How does an antibody grip a surface where charged side chains sit beside small hydrophobic residues and glycines, which have no side chain to hold? That is the problem posed by this patch of strands and loops on CcdB, a bacterial toxin that poisons DNA gyrase.

The target sequence: MAHLDVFRNPDATTASVIPYVVDVQSELLADLPTHVVIPLAYPEAIETPILRLNPKVGVGDTALVVLTQDMASVSNRLLRHPVANLSPQRDEILAALDFLFTGF

The starting antibody Fv: VH: EVTLKESGPALVKPTQTLTLTCTFSGFSVSSESFAAGWIRQPPGKALEWLANIYAFDPISYNPSLKNRLTISKDTSKNQVVLTMTNMDPVDTATYYCARTRDFTFAVWGQGTMVTVSS VL: DIQMTQSPSSLSASVGDRVTITCLASEDIDGYLAWYQQKPGKAPKLLIYAADSLESGVPSRFSGSGSGTDYTLTISSLQPEDFATYYCQQDASFYLTFGGGTKVEIK

The predicted pose of the binder on its target:
């Protein structure tokens, strides 16, 4: 389990709008029983994205929006098969987290 | 109508580097929905996935071959390029490129046979 | 890596027979499985995605089923053009893997 691994959304009730989640937990903390994840939603699911908070990313052939403000804690047992890794877009994701927590 | 065509050498000597190109027609490799992969098949053997490349990067490689593979796109020629180093006779296969949809291979090229021998 | 074990490796059947091919995953793949048909000298063709969703233009005699680790491709009434090799492929993981293939031959 690596930093910025992408998993299919384990919650089937929201998967049609939020197909994936990204694990933003540090690798140093990967053994904790829960991980902090951020939803990756279809762009049409969000009416007014905030550019610095909701960067665009890609998973496979699909463009998605990072819903940074909707981060959640999930059991690491629900994070089974990563399908992608967002390390190439790490700076944008970290900038969104900084904006969420500090406004900078 | 999306079509793909592989091109490259039919014969490669052991230790040489193989370069294959996949030319897209009817679809731009610059599209935000671009996704493609390479799959090989030794004669009479099963399919083996090699690598995928996507619009937003990341690239994924078969972990058993990752040190030998490079995949890239050339937007000026509307092509995907696969390079495989240190070729060996066991790498003799038909090489296919394919356009992916949701991590499955929806459109395939006709394939190109590459023989590795002295 | 998720290993895919496909069975049988080959079978012989007659036109009109019901044919069943199975694919077993080494881990739960949550229905993230595709089926391909390959005729000799040709590229593979996608038949089924997401375990049970029929690709556009594929005849309705093809169907997929299964969950967890166990998946099945069924041809309800085999036709002359269905004699081919069939492959499963998991897309549950970053690293894609194919089954070993099942060759369907004329009896």
């Amino acid at each position: 389990m690596a930093h910025l691994d992408v998993f299919r959304n384990p919650d089937a009730t929201t998967a049609s709008v939020i197909p994936y989640v990204v694990d933003v937990q540090s690798e140093l903390l990967a053994d904790l029983p829960t991980h902090v994840v951020i939803p990756l939603a279809y762009p049409e699911a969000i009416e007014t994205p905030i550019l610095r908070l909701n960067p665009k990313v890609g998973v496979g052939d699909t463009a998605l929006v990072v819903l940074t403000q909707d981060m959640a804690s999930v059991s690491n047992r629900l994070l089974r098969h990563p399908v992608a890794n967002l390390s190439p877009q790490r700076d944008e994701i970290l900038a969104a987290l900084d904006f969420l927590f500090t406004g900078f | 109508e999306v079509t793909l065509k592989e091109s490259g050498p039919a014969l490669v000597k052991p230790t040489q580097t193989l370069t294959l190109t996949c030319t897209f027609s009817g679809f731009s490799v610059s599209s935000e929905s671009f996704a493609a992969g390479w799959i090989r098949q030794p004669p009479g053997k099963a399919l083996e996935w090699l690598a995928n490349i996507y619009a937003f990067d990341p690239i994924s490689y078969n972990p058993s071959l990752k040190n030998r593979l490079t995949i890239s796109k050339d937007t000026s020629k509307n092509q995907v390029v696969l390079t495989m180093t240190n070729m060996d006779p066991v790498d003799t296969a038909t090489y296919y490129c394919a356009r992916t949809r949701d991590f499955t291979f929806a459109v395939w090229g006709q394939g190109t046979m590459v023989t590795v021998s002295s | 890596d998720i290993q895919m074990t496909q069975s049988p490796s080959s079978l012989s059947a007659s036109v009109g027979d019901r044919v069943t091919i199975t694919c077993l995953a080494s881990e739960d793949i949550d229905g993230y499985l595709a089926w391909y048909q390959q005729k000799p000298g040709k590229a593979p063709k996608l038949l089924i995605y997401a375990a049970d969703s029929l690709e556009s233009g594929v005849p309705s005699r093809f169907s997929g089923s299964g969950s967890g680790t166990d998946y099945t491709l069924t041809i309800s009434s085999l036709q002359p053009e269905d004699f081919a090799t069939y492959y499963c492929q998991q897309d549950a993981s970053f690293y894609l893997t194919f089954g070993g293939g099942t060759k369907v031959e004329i009896k």

Binder residues are marked VH or VL and numbered sequentially along each chain. Structures and outcomes alike are computed rather than measured, with each effect drawn from a comparison of predicted interfaces.

## Round 1: VL F94M

Does VL F94M do anything to predicted binding at all?

Result: Yes, it is predicted to strengthen it. In CDR-L3, phenylalanine rests against target V83 and A84, while its backbone hydrogen-bonds to that of P82. Methionine keeps all of this and also packs against P82, perhaps because a flexible chain follows the surface better than a rigid ring. The substitution is carried forward.

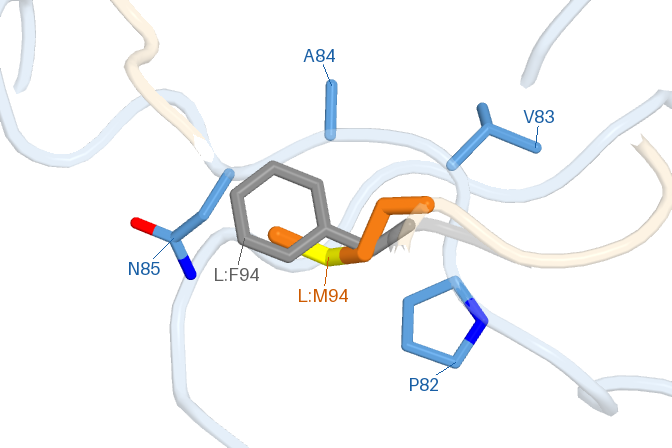
VL F94M beside target P82, V83, A84 and N85, with the old side chain gray, the new one orange and target residues blue. In every panel, a dashed line is a polar contact in that particular model; the text counts only contacts that most of the models share.

## Round 2: VL D28L

If the best design so far acquires VL D28L, which way does predicted binding move?

Result: Sharply downward, most likely. This CDR-L1 aspartate only grazes target H81, yet with leucine the antibody cannot be placed reliably. So slight a contact does not explain the loss. Aspartate stays.

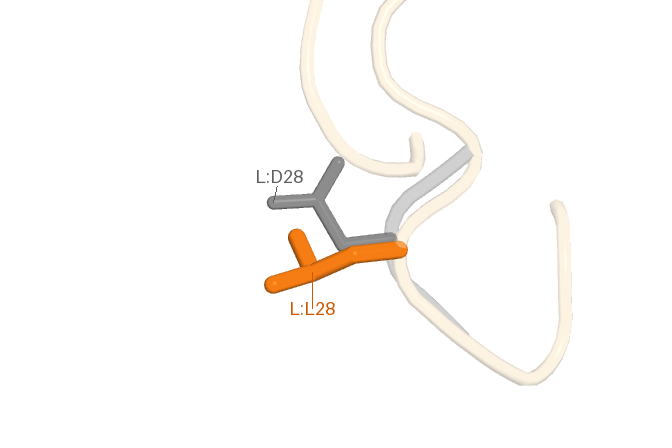
VL D28L laid onto the earlier design's pose, with no target residue close enough to draw.

## Round 3: VH P58V

Is VH P58V expected to damage binding?

Result: No, predicted binding improves greatly. The CDR-H2 proline brushes target G58 and N85. Valine extends these light touches to A84, L86 and P88, and neighboring VH D57 now settles against target P88. Removing proline's backbone constraint may let the loop sit closer. Valine is kept.

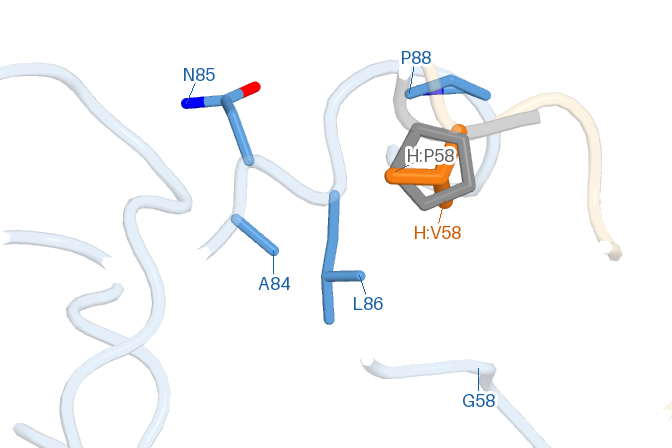
VH P58V near target G58, A84, N85, L86 and P88.

## Round 4: VH F56S

Does VH F56S make any difference to modelled binding?

Result: Yes, it is predicted to weaken it severely. This CDR-H2 phenylalanine lies across target K56, V57, G58, A63 and Q89. With serine, no dependable complex emerges, presumably because a small polar group cannot cover that patch. Phenylalanine stays.

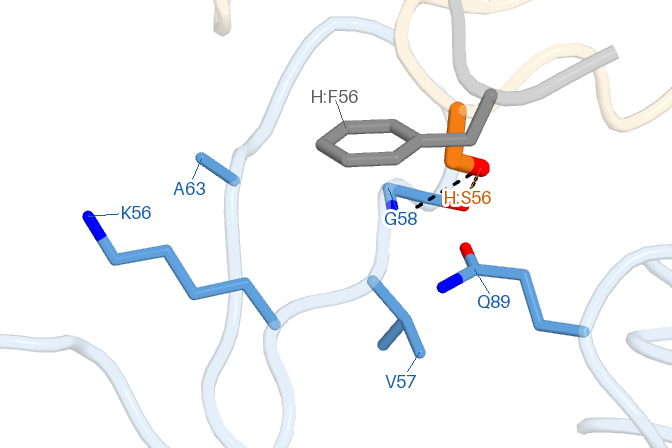
VH F56S with target K56, V57, G58, A63 and Q89.

## Round 5: VH Y54F

Where would VH Y54F take predicted binding?

Result: Probably nowhere; it stays flat. Either ring at this CDR-H2 position lies against target G60, suggesting that tyrosine's hydroxyl adds little. The substitution is not adopted.

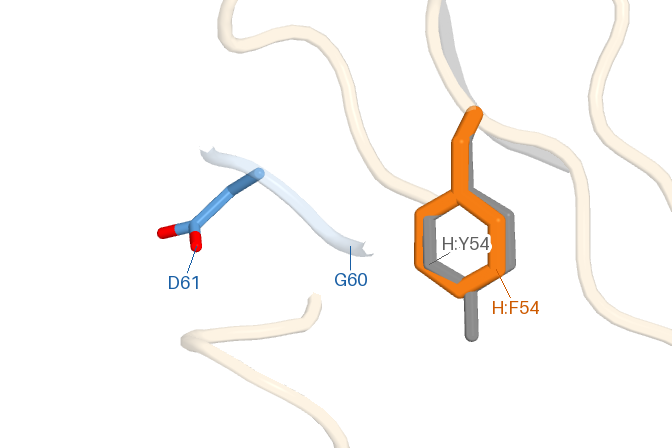
VH Y54F beside target G60 and D61.

## Round 6: VL Y32E

Does VL Y32E harm predicted binding?

Result: It does; computed binding suffers badly. The CDR-L1 tyrosine leans on target R8. Glutamate could in principle pair with that arginine, but this variant has no convincing placement on the target. Opposite charge apparently cannot replace the ring in this design, so tyrosine stays.

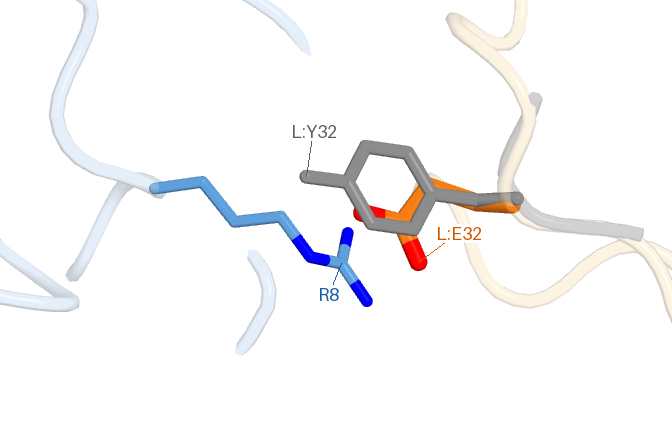
VL Y32E laid onto the earlier design's pose, beside target R8.

## Round 7: VH F103Q

Does VH F103Q affect predicted binding at all?

Result: Yes, modelled binding is far weaker. From CDR-H3, phenylalanine covers target V59, G60 and V83, whereas glutamine merely skims R8 and V83. VL Y32 gains a hydrogen bond to target R8, but VH E32 stops packing against target K56. A polar amide seems a poor partner for two valines, and the ring is retained.

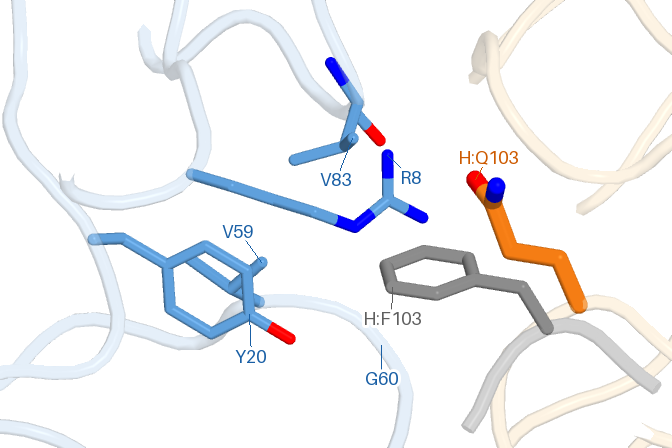
VH F103Q among target R8, Y20, V59, G60 and V83.

## Round 8: VH D57N

Suppose the best design so far takes on VH D57N: where does predicted binding go?

Result: Most likely nowhere. The CDR-H2 aspartate sits against target P88, and asparagine touches it more faintly. Neither the charge nor that close contact appears essential. Aspartate remains.

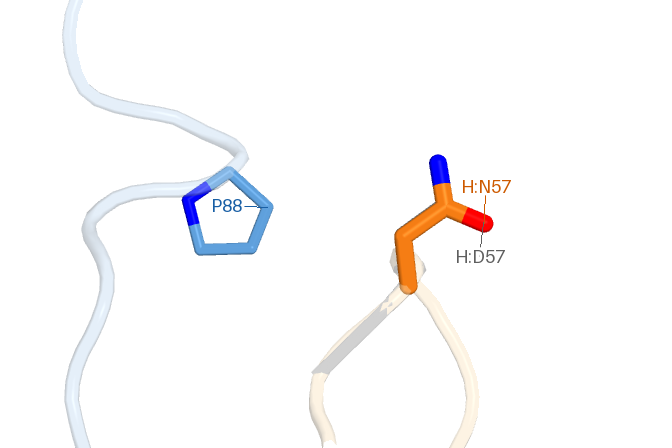
VH D57N next to target P88.

## Round 9: VH F56Y

Is VH F56Y predicted to hurt binding?

Result: Yes, modelled binding suffers. Tyrosine keeps phenylalanine's contacts with target K56, V57, G58 and Q89 but loses A63, and VH E32 no longer packs against target K56. The added hydroxyl may nudge the ring out of its seat. The substitution is dropped.

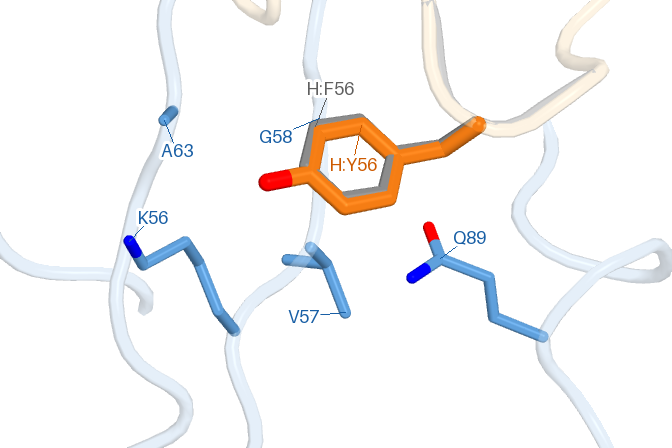
VH F56Y against target K56, V57, G58, A63 and Q89.

## Round 10: VH F56Q

Does VH F56Q change predicted binding?

Result: Yes, it is expected to weaken it greatly. Phenylalanine's broad contact around target K56 to G58 gives way to a complex too uncertain to interpret. Alongside serine and tyrosine, this suggests that the patch favors a ring, preferably a wholly nonpolar one. Phenylalanine stays.

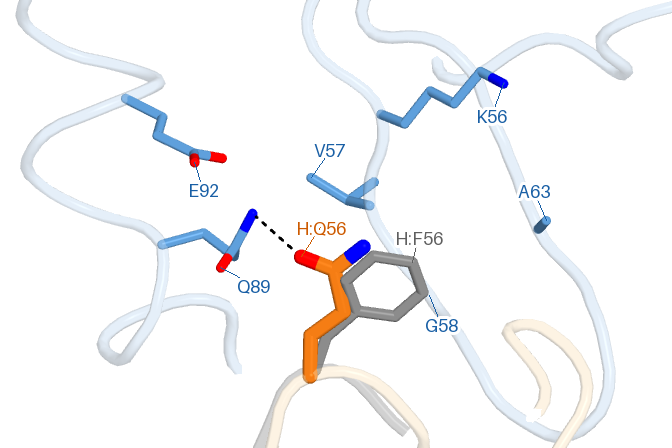
VH F56Q with target K56, V57, G58, A63, Q89 and E92.

## Round 11: VL Y32G

Which direction would modelled binding take with VL Y32G?

Result: Steeply downward, most likely. Tyrosine's contact with target R8 disappears, and glycine finds no consistent partner. VH E32 also loses its packing against target K56. With no side chain, the position probably has nothing to offer the arginine. Glycine is not kept.

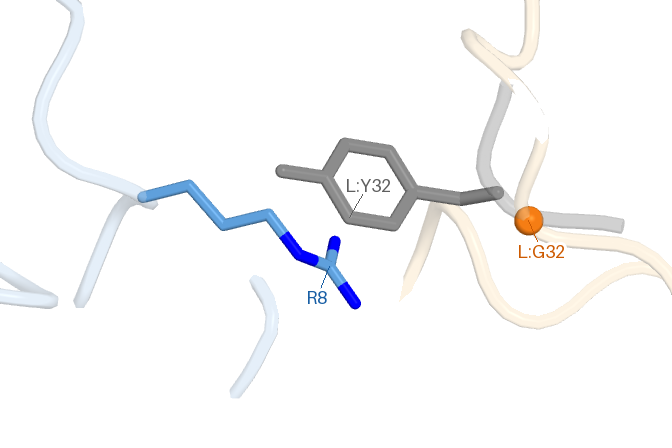
VL Y32G beside target R8.

## Round 12: VH T100Y

Does VH T100Y damage predicted binding?

Result: It does; computed binding falls a long way. The CDR-H3 threonine just reaches target D61, and the tyrosine variant yields no trustworthy arrangement. Its bulk may disturb the loop, though the contacts do not establish a cause. Threonine stays.

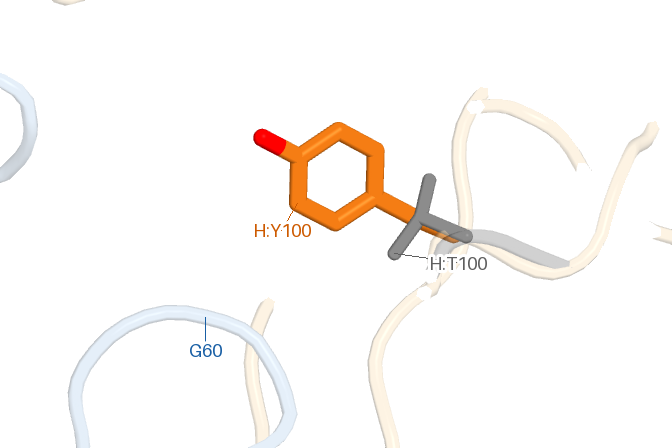
VH T100Y laid onto the earlier design's pose, near target G60.

## Round 13: VH D102K

Does VH D102K do anything to modelled binding?

Result: Not really, it is predicted to be neutral. The CDR-H3 aspartate sits near another negative charge, target D61. Lysine removes that pairing and shows a backbone hydrogen bond to D61, but no salt bridge. Water may screen the charges enough that their sign matters little. Aspartate remains.

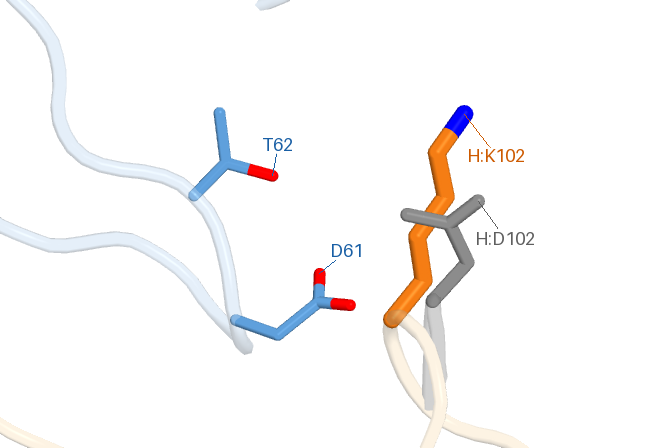
VH D102K near target D61 and T62.

## Round 14: VH Y54N

If the best design so far acquires VH Y54N, which way does predicted binding move?

Result: Upward, most likely. Where tyrosine rests on target G60, asparagine hydrogen-bonds to the backbone of G58 and G60, although VH D57 loses its packing against target P88. Glycines leave their backbone accessible, and a short amide seems to use that better than either ring tried here. Asparagine is carried forward.

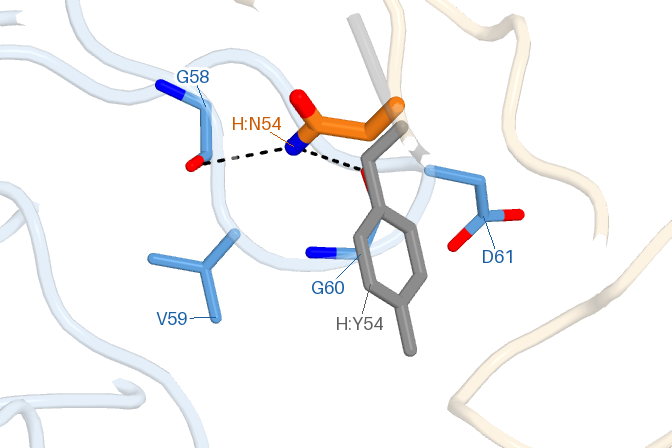
VH Y54N alongside target G58, V59, G60 and D61.

## Round 15: VL Y32E

With VH N54 in place, does VL Y32E damage predicted binding?

Result: It doesn't; modelled binding is stable. Like tyrosine, glutamate packs against target R8, and it adds a salt bridge. Only VH Y54N separates this variant from that of round 6, so a firmer hold by VH may let the interface tolerate the swap. With no clear gain, tyrosine stays.

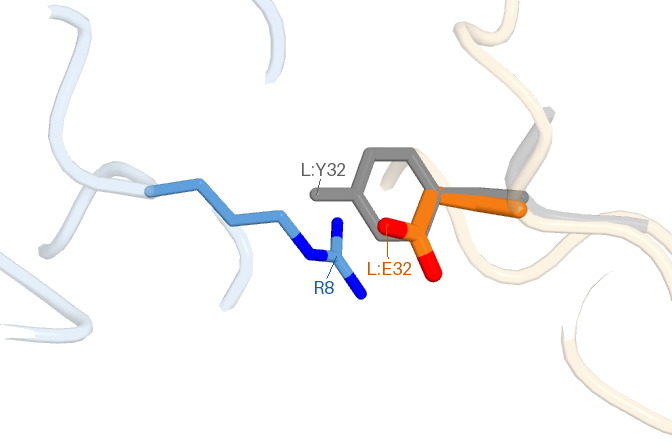
VL Y32E next to target R8.

## What this target wants

The best design overall combines VH Y54N/P58V with VL F94M. It is predicted to bind far better than the start, through a confidently modelled interface.

Its sequence: VH: EVTLKESGPALVKPTQTLTLTCTFSGFSVSSESFAAGWIRQPPGKALEWLANINAFDVISYNPSLKNRLTISKDTSKNQVVLTMTNMDPVDTATYYCARTRDFTFAVWGQGTMVTVSS VL: DIQMTQSPSSLSASVGDRVTITCLASEDIDGYLAWYQQKPGKAPKLLIYAADSLESGVPSRFSGSGSGTDYTLTISSLQPEDFATYYCQQDASMYLTFGGGTKVEIK

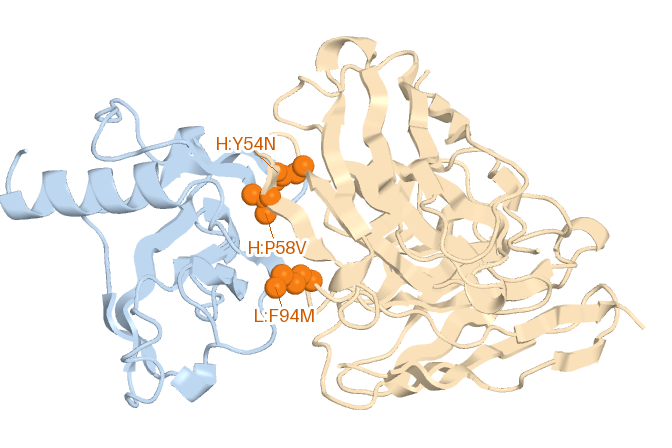
The whole final complex, with the target pale blue, the binder pale orange, and the side chains of VH Y54N/P58V and VL F94M as orange spheres.

The predictions favor two nonpolar anchors: VH F56 across target K56, V57, G58, A63 and Q89, and VH F103 over target V59, G60 and V83. Around them, they favor a short amide at VH 54 for the target's glycine backbone, valine over proline at VH 58, and flexible methionine at VL 94 along target P82 to A84. Target R8 appears to need a partner at VL 32, where tyrosine is dependable and glutamate is tolerated only in the design carrying VH N54. Modelled salt bridges from VH E32 to target K56 and from VL D91 to target R8 add to the interface, though no round tests them.

The predictions argue against polar replacements for either anchor, glycine at VL 32, leucine at VL 28 and a bulky tyrosine at VH 100. Changing the charge at VH 57 or VH 102 offers no expected gain.